The target was an AsnC family protein from Palleronia, and the binder was a nanobody, with both chains numbered sequentially.

The target sequence: MMNCVFIHLRCRPGSTYRVADALALKELHSELYSTSGDWDLLMKVYIPEGQDVGRFINDNFLDIEDIERSLTTLTFKAF

The starting nanobody: QVQLQESGGGLVQAGGSLRLSCAASGRTDEIRAVGWFRQAPGTEREFVAAIFWIDGTTYYADSVKGRFTISIDKAKNTVYLQMNSLKPEDTAVYYCAALTYDSDGRPIRYWGQGTQVTVSS

Predicted structure:
């Protein structure tokens, strides 16, 4: 069973497409969008049930140095 | 449309070095980035390093920072992974992967067949 989470990313200026390519290469997300406002990217990720979401994200994003901040939104039910 | 072939794996003692190669062929003008991944038996595939085709920017997993160097020779369409100060924990099959995008903007990843690296203590 997979849990769906949404992750906002703020990237170092000028690096957003490079970060998007790195994420795509890692096969981490089902969907990825560039966004307006305070965040640069929004990604949709399915994470295996029982896995620590925060640890999963940190382990997979830590090595992408151009990611300055992230905000994870958990979901509980899809309509 | 992109084919990848890894080479350079083998058996090496801890503290030793190896250089892996990933030769790309086919529609290589469409490659955005190349990454190295590794997988030991009974584990999930793990990111090692990536290099971006256009500007040469690199990313490294924390576990290999300072020991491994990824590089590219665009004239040969070949990506290298120089692995120094090898540890038994580095033992794995190493895969290279190339990132492209289709006409709809969806990512496509092409994988090589892998090359075995074994580090003895």
């Amino acid at each position: 069973m997979m849990n769906c989470v949404f992750i906002h990313l703020r990237c170092r200026p000028g690096s957003t497409y490079r970060v998007a390519d790195a994420l795509a290469l890692k096969e981490l997300h089902s969907e990825l969008y560039s966004t307006s406002g305070d965040w640069d990217l929004l990604m949709k990720v399915y994470i295996p049930e029982g896995q620590d979401v925060g640890r999963f994200i940190n382990d997979n994003f830590l090595d992408i140095e151009d990611i300055e901040r992230s905000l994870t939104t958990l979901t509980f039910k899809a309509f | 449309q992109v084919q990848l072939q890894e080479s350079g794996g083998g058996l090496v003692q801890a503290g030793g070095s190896l250089r892996l190669s990933c030769a790309a062929s086919g529609r290589t003008d469409e490659i955005r980035a190349v990454g190295w991944f590794r997988q030991a038996p009974g584990t999930e595939r793990e990111f090692v390093a990536a290099i971006f085709w256009i500007d040469g920017t690199t990313y490294y997993a924390d576990s290999v920072k300072g020991r491994f160097t990824i590089s590219i020779d665009k004239a040969k369409n070949t990506v290298y992974l120089q692995m120094n100060s090898l540890k038994p924990e580095d033992t794995a099959v190493y895969y290279c992967a190339a990132l492209t995008y289709d006409s709809d903007g969806r990512p496509i990843r092409y994988w090589g067949q892998g090359t075995q690296v074994t580090v003895s203590s």

Nothing I describe here was made or tested in a laboratory; the structures are models, and every statement about binding is a prediction.

The first step changed two binder residues, V34 in CDR1 and F52 in CDR2. In this binder, V34→S + F52→S was predicted to boost binding, so both mutations were carried forward. Residue 34 only grazed the target's L25, before and after. F52 had rested against the target's R18, D21 and A22, while S52 made no steady contact. Perhaps a large greasy ring was poorly suited to a patch with two charged residues, but the two mutations were not separated.

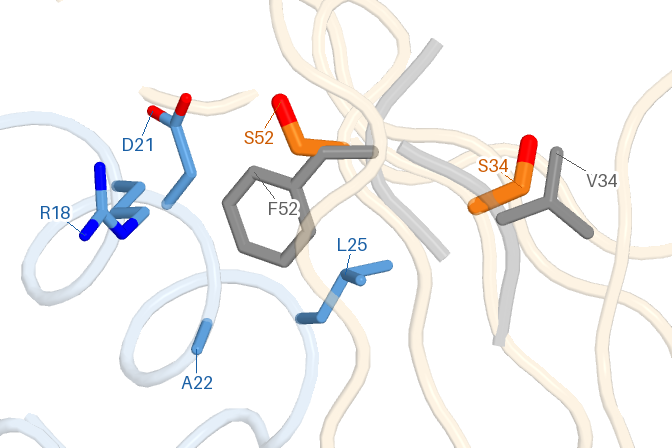
Close-up of F52→S and V34→S, with the old side chains in gray, the new ones in orange and the target's R18, D21, A22 and L25 in blue. Dashes in these pictures mark polar contacts in a single prediction; only those that persist from model to model count as bonds in the text.

The second step touched CDR1 and CDR3. Relative to the parent sequence, R32→E + L99→P + Y101→R probably bound far worse, by prediction, and was dropped. In the parent, R32 paired its charge with the target's D21, L99 lay over D21, A24 and L25, and Y101 hydrogen-bonded to D21. The model of the variant gave no trustworthy placement, so its new contacts can't be read. One likely problem is E32, which would bring a negative charge towards the negative D21.

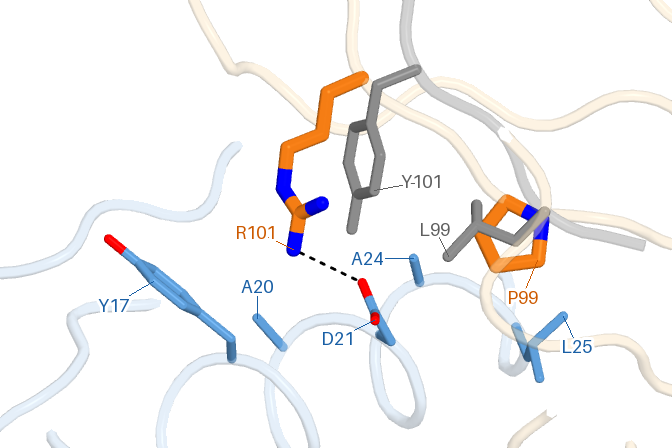
Close-up of L99→P and Y101→R, with the target's Y17, A20, D21, A24 and L25.

Next we evaluated R109→K, in CDR3. This binder was predicted to bind as strongly as the parent sequence, which stayed in place. Both side chains formed a salt bridge with the target's E27 and lay against L25. The hydrogen bond to the target's backbone moved from A24 to L25. Both residues are long and positively charged, which probably explains the tie.

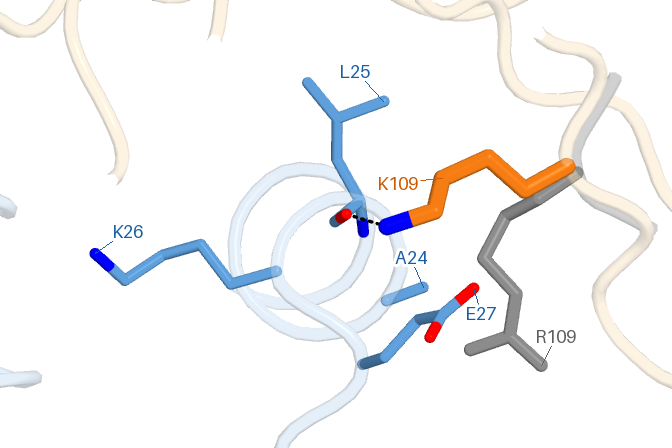
Close-up of R109→K, with the target's A24, L25, K26 and E27.

The fourth step combined one mutation from each CDR. In this binder, R32→S + D55→E + Y101→W was predicted to reduce binding, and the parent sequence was kept. S32 replaced a salt bridge to the target's D21 with a hydrogen bond. E55 kept the salt bridge to R18, and W101 kept its hydrogen bond to D21 while adding contact with A24. Binder residues A33 and Y59 even gained contacts, with D21 and R18. So the contacts don't explain the drop, and we can't say which mutation caused it.

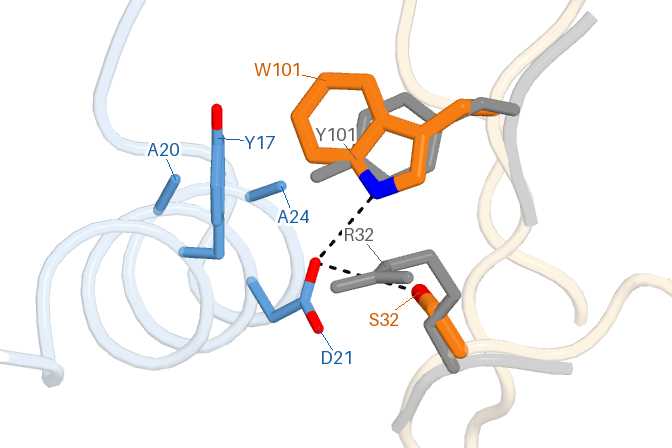
Close-up of Y101→W and R32→S, with the target's Y17, A20, D21 and A24.

The fifth step paired a CDR2 mutation with one in CDR3. Relative to the parent sequence, D55→E + R109→K probably bound the same, by prediction, and was not carried forward. E55 held the salt bridge to the target's R18, and K109 held the one to E27. Each swap preserved the charge, and that may be why little changed.

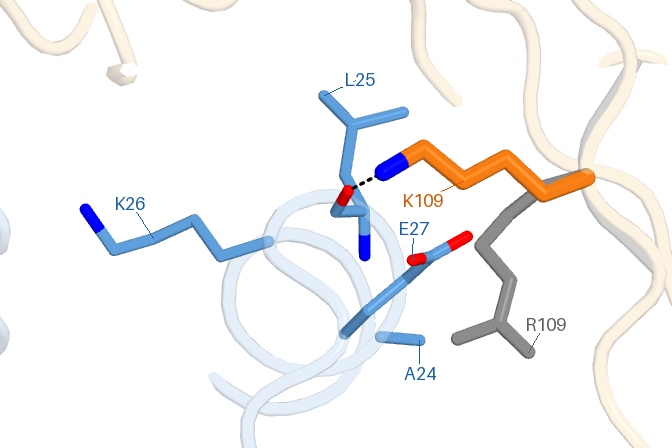
Close-up of R109→K, with the target's A24, L25, K26 and E27.

Then we evaluated A50→G, in CDR2. This binder was predicted to bind as strongly as the parent sequence, which again stayed. Either residue made only a slight contact with the target's L25. Elsewhere, the model lost F47's contact with D63, Y59's hydrogen bond to D66 and K65's salt bridge with E65. Why those losses left the prediction level is not clear from the contacts.

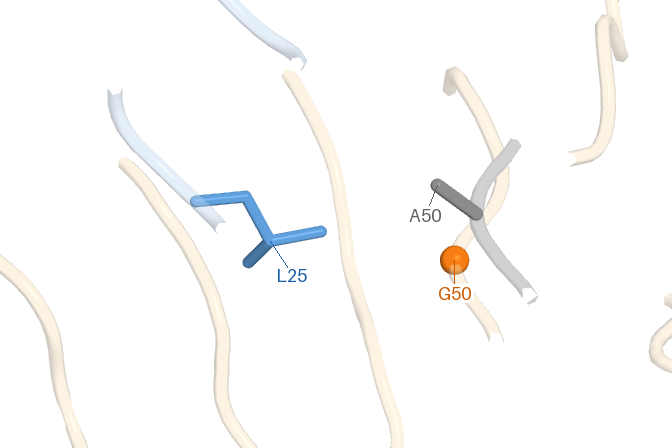
Close-up of A50→G, with the target's L25.

The seventh step changed one residue in each CDR. In this binder, S34→V + S52→I + D104→S was predicted not to alter binding, so the parent sequence stood. V34 still only brushed the target's L25, and residue 104 had no steady contact either way. I52 now lay against R18, while F37 lost its contact with K26. Isoleucine is greasy and R18 is charged, so that new contact may have been worth little.

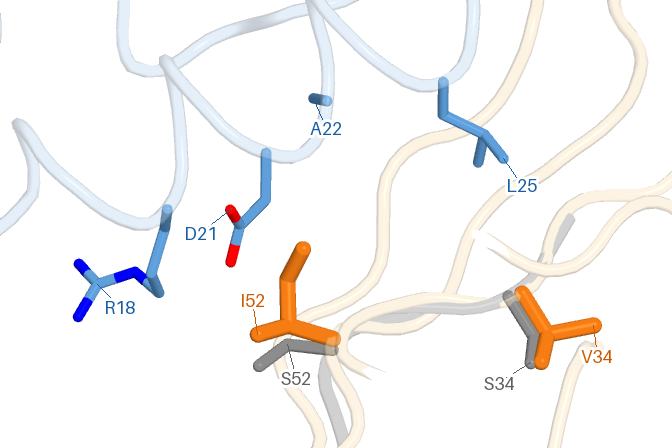
Close-up of S52→I and S34→V, with the target's R18, D21, A22 and L25.

The eighth step went back to CDR1 and CDR3. Relative to the parent sequence, R32→Y + G35→D + P107→T probably bound far worse, by prediction, and was discarded. The parent had R32 bridged to the target's D21, G35 just touching L25, and P107 against A24. The variant had no dependable modelled placement. D35 would put a negative charge beside greasy L25, a plausible cost, though the three mutations can't be told apart.

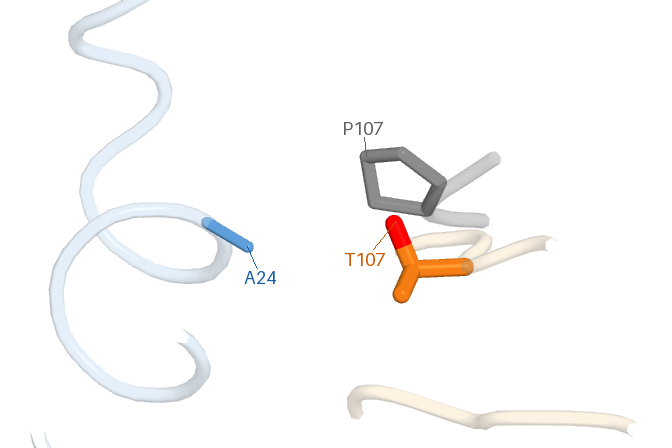
Close-up of P107→T, with the variant laid onto the earlier design's pose and the target's A24 shown.

For the ninth step we evaluated R32→Q, alone, in CDR1. This binder was predicted to bind more strongly than the parent sequence, and it became the new parent. That is a surprise on paper: R32 had a salt bridge with the target's D21, and Q32 only grazed that residue. The contacts don't explain the gain. They do warn us that a visible salt bridge need not be worth much overall.

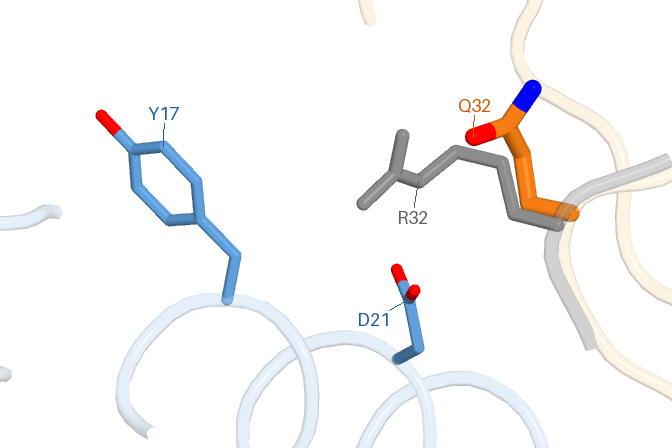
Close-up of R32→Q, with the target's Y17 and D21.

The tenth step again spanned all three CDRs. In this binder, S34→Q + S52→F + Y101→F was predicted to reduce binding severely, and the parent sequence was retained. In that parent, S52 hydrogen-bonded to the target's R18, and Y101 to D21. The variant could not be placed reliably. Phenylalanine lacks tyrosine's hydroxyl, so F101 could not make the hydrogen bond to D21, which may be part of the trouble.

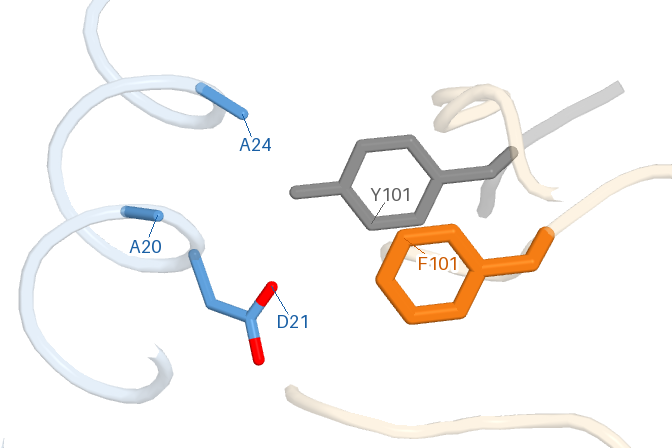
Close-up of Y101→F, with the target's A20, D21 and A24.

The eleventh step worked in CDR1 and CDR2. Relative to the parent sequence, Q32→R + S52→I + I54→R probably bound the same, by prediction, and was set aside. R32 touched the target's D21 no more than Q32 had. I52 traded a hydrogen bond to R18 for greasy contact, and binder residues A33 and L99 lost contact with L25. I54 had brushed R18, but R54 found no steady partner, perhaps because both arginines are positive.

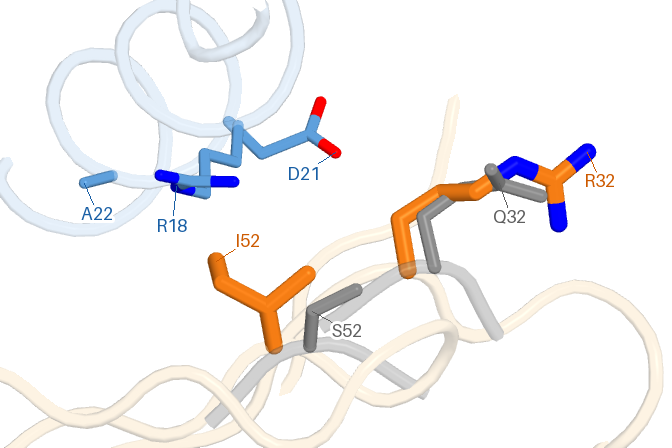
Close-up of S52→I and Q32→R, with the target's R18, D21 and A22.

We then evaluated R109→K on this newer parent. This binder was predicted to bind as strongly as the parent sequence, so nothing was carried forward. As before, K109 kept the salt bridge to the target's E27 and the contact with L25, and its backbone partner moved from A24 to L25. The shared positive charge again seems the likeliest reason.

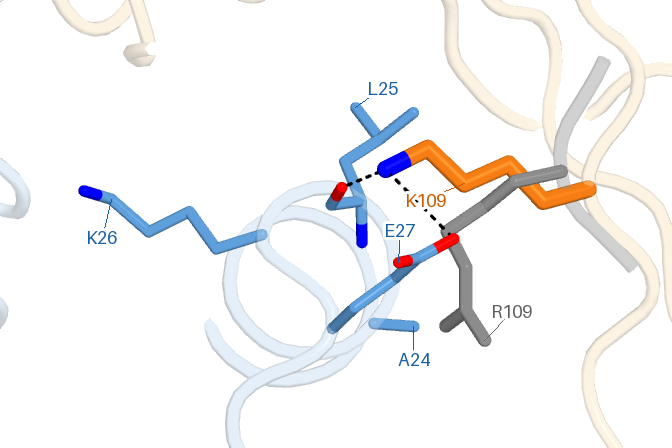
Close-up of R109→K, with the target's A24, L25, K26 and E27.

The thirteenth step added a CDR2 mutation to that one. In this binder, D55→E + R109→K was predicted to reduce binding, and the parent sequence remained. R109→K alone had just come out level on this same parent, so suspicion falls on D55→E, or on the pairing. E55 kept the salt bridge to the target's R18 but lost the closer packing D55 had there. Glutamate's extra length may fit less well, although the same pair was level on the earlier parent.

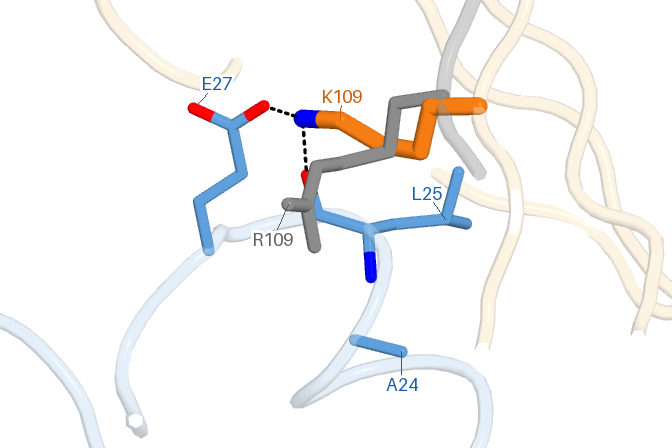
Close-up of R109→K, with the target's A24, L25 and E27.

The fourteenth step joined CDR1 and CDR3. Relative to the parent sequence, Q32→R + R109→Y probably bound far worse, by prediction, and was rejected. R32 regained its salt bridge with the target's D21. Y109 still bonded to the backbone of A24 and leaned on E27, but the salt bridge to E27 was gone. Binder residues A33, L99 and P107 also lost greasy contacts. Tyrosine is bulky and made no polar link to E27, a likely part of the cost.

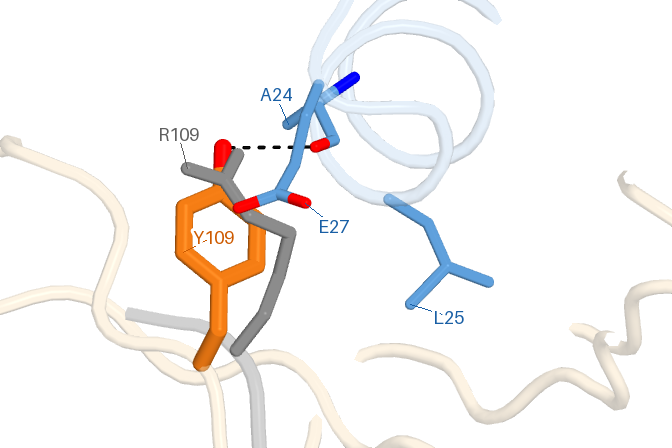
Close-up of R109→Y, with the target's A24, L25 and E27.

Next we evaluated G35→P + Y59→V, in CDR1 and CDR2. This binder was predicted to bind far more weakly than the parent sequence, which was kept. Y59 had covered the target's A22, I64 and D66, with a hydrogen bond to D66. Valine is smaller and has no hydroxyl, so it probably could not replace all that. But the model gave no reliable placement, and P35 may share the blame.

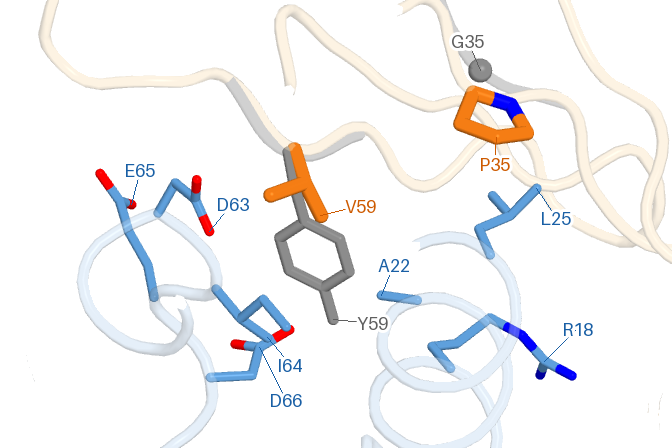
Close-up of Y59→V and G35→P, with the variant laid onto the earlier design's pose and the target's R18, A22, L25, D63, I64, E65 and D66 shown.

The sixteenth step covered CDR1 and CDR3. In this binder, Q32→R + A98→M + R109→N was predicted to boost binding, and all three mutations were carried forward. R32 again bridged to the target's D21, and M98, like A98, only skimmed L25. N109 gave up the salt bridge but hydrogen-bonded to E27 and to the backbone of A24 and L25. A small polar side chain may suit that spot, though no single mutation can claim the gain.

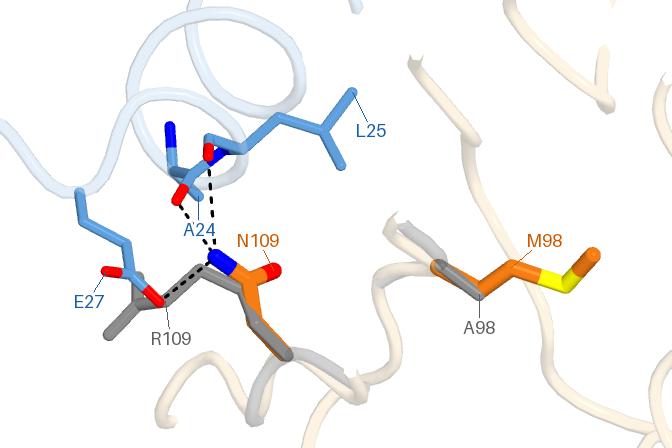
Close-up of R109→N and A98→M, with the target's A24, L25 and E27.

The seventeenth step took CDR2 and CDR3 together. Relative to the parent sequence, S52→I + N109→K probably bound worse, by prediction, and was not kept. I52 lay against the target's R18. K109 touched L25 and E27 but lost the hydrogen bonds to E27 and the backbone of A24, and W111 lost its hydrogen bond to E27 too. Fewer polar links to E27 may explain the drop, though I52 came along.

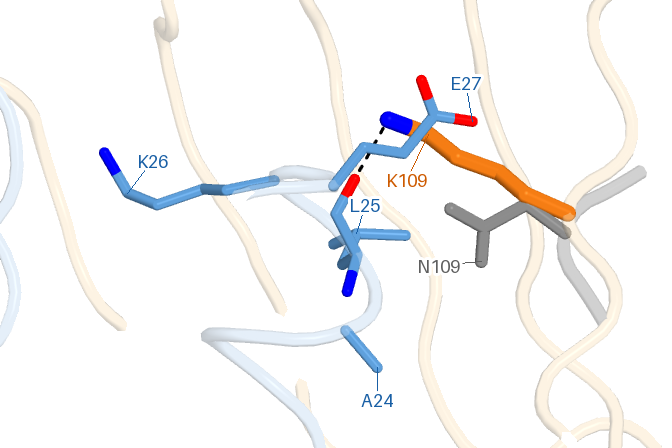
Close-up of N109→K, with the target's A24, L25, K26 and E27.

That left the parent from the sixteenth step as the overall best, predicted to bind far better than the start, with only moderate confidence in its modelled interface.

The final sequence: QVQLQESGGGLVQAGGSLRLSCAASGRTDEIRASGWFRQAPGTEREFVAAISWIDGTTYYADSVKGRFTISIDKAKNTVYLQMNSLKPEDTAVYYCAMLTYDSDGRPINYWGQGTQVTVSS

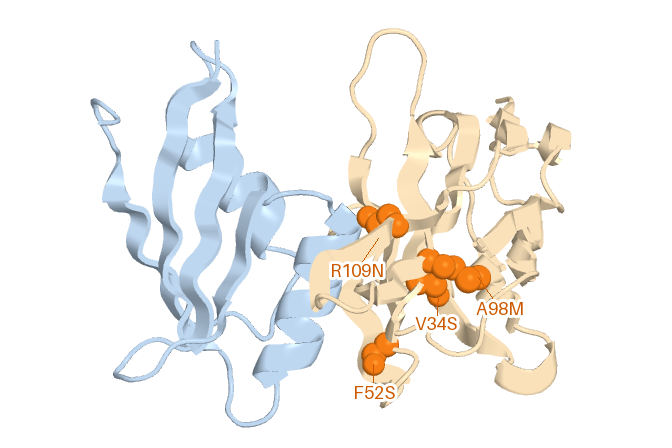
The whole final complex, with the target in pale blue, the binder in pale orange and the side chains that differ from the start as orange spheres.

So what does this target want from a binder? The predictions favor a polar side chain at 109 that can reach the target's E27 and the nearby backbone: asparagine came with a gain, arginine and lysine were interchangeable in the earlier parents, and tyrosine came with a large loss. At 55 they favor an acid facing R18, with aspartate the safer choice. Tyrosine at 101, bonded to D21, and at 59, by I64 and D66, look worth keeping, since every replacement sat in a losing group, though never alone. L99 and P107 offer greasy cover for A24, with the same caveat.

At 52, small serine served well; isoleucine brought no gain, and phenylalanine is best avoided. Position 32 stays open: glutamine helped on its own, yet arginine returned in the best design, while glutamate, serine and tyrosine appeared only in losing groups. Glycine at 35 is best left alone, as aspartate and proline both came with large predicted losses.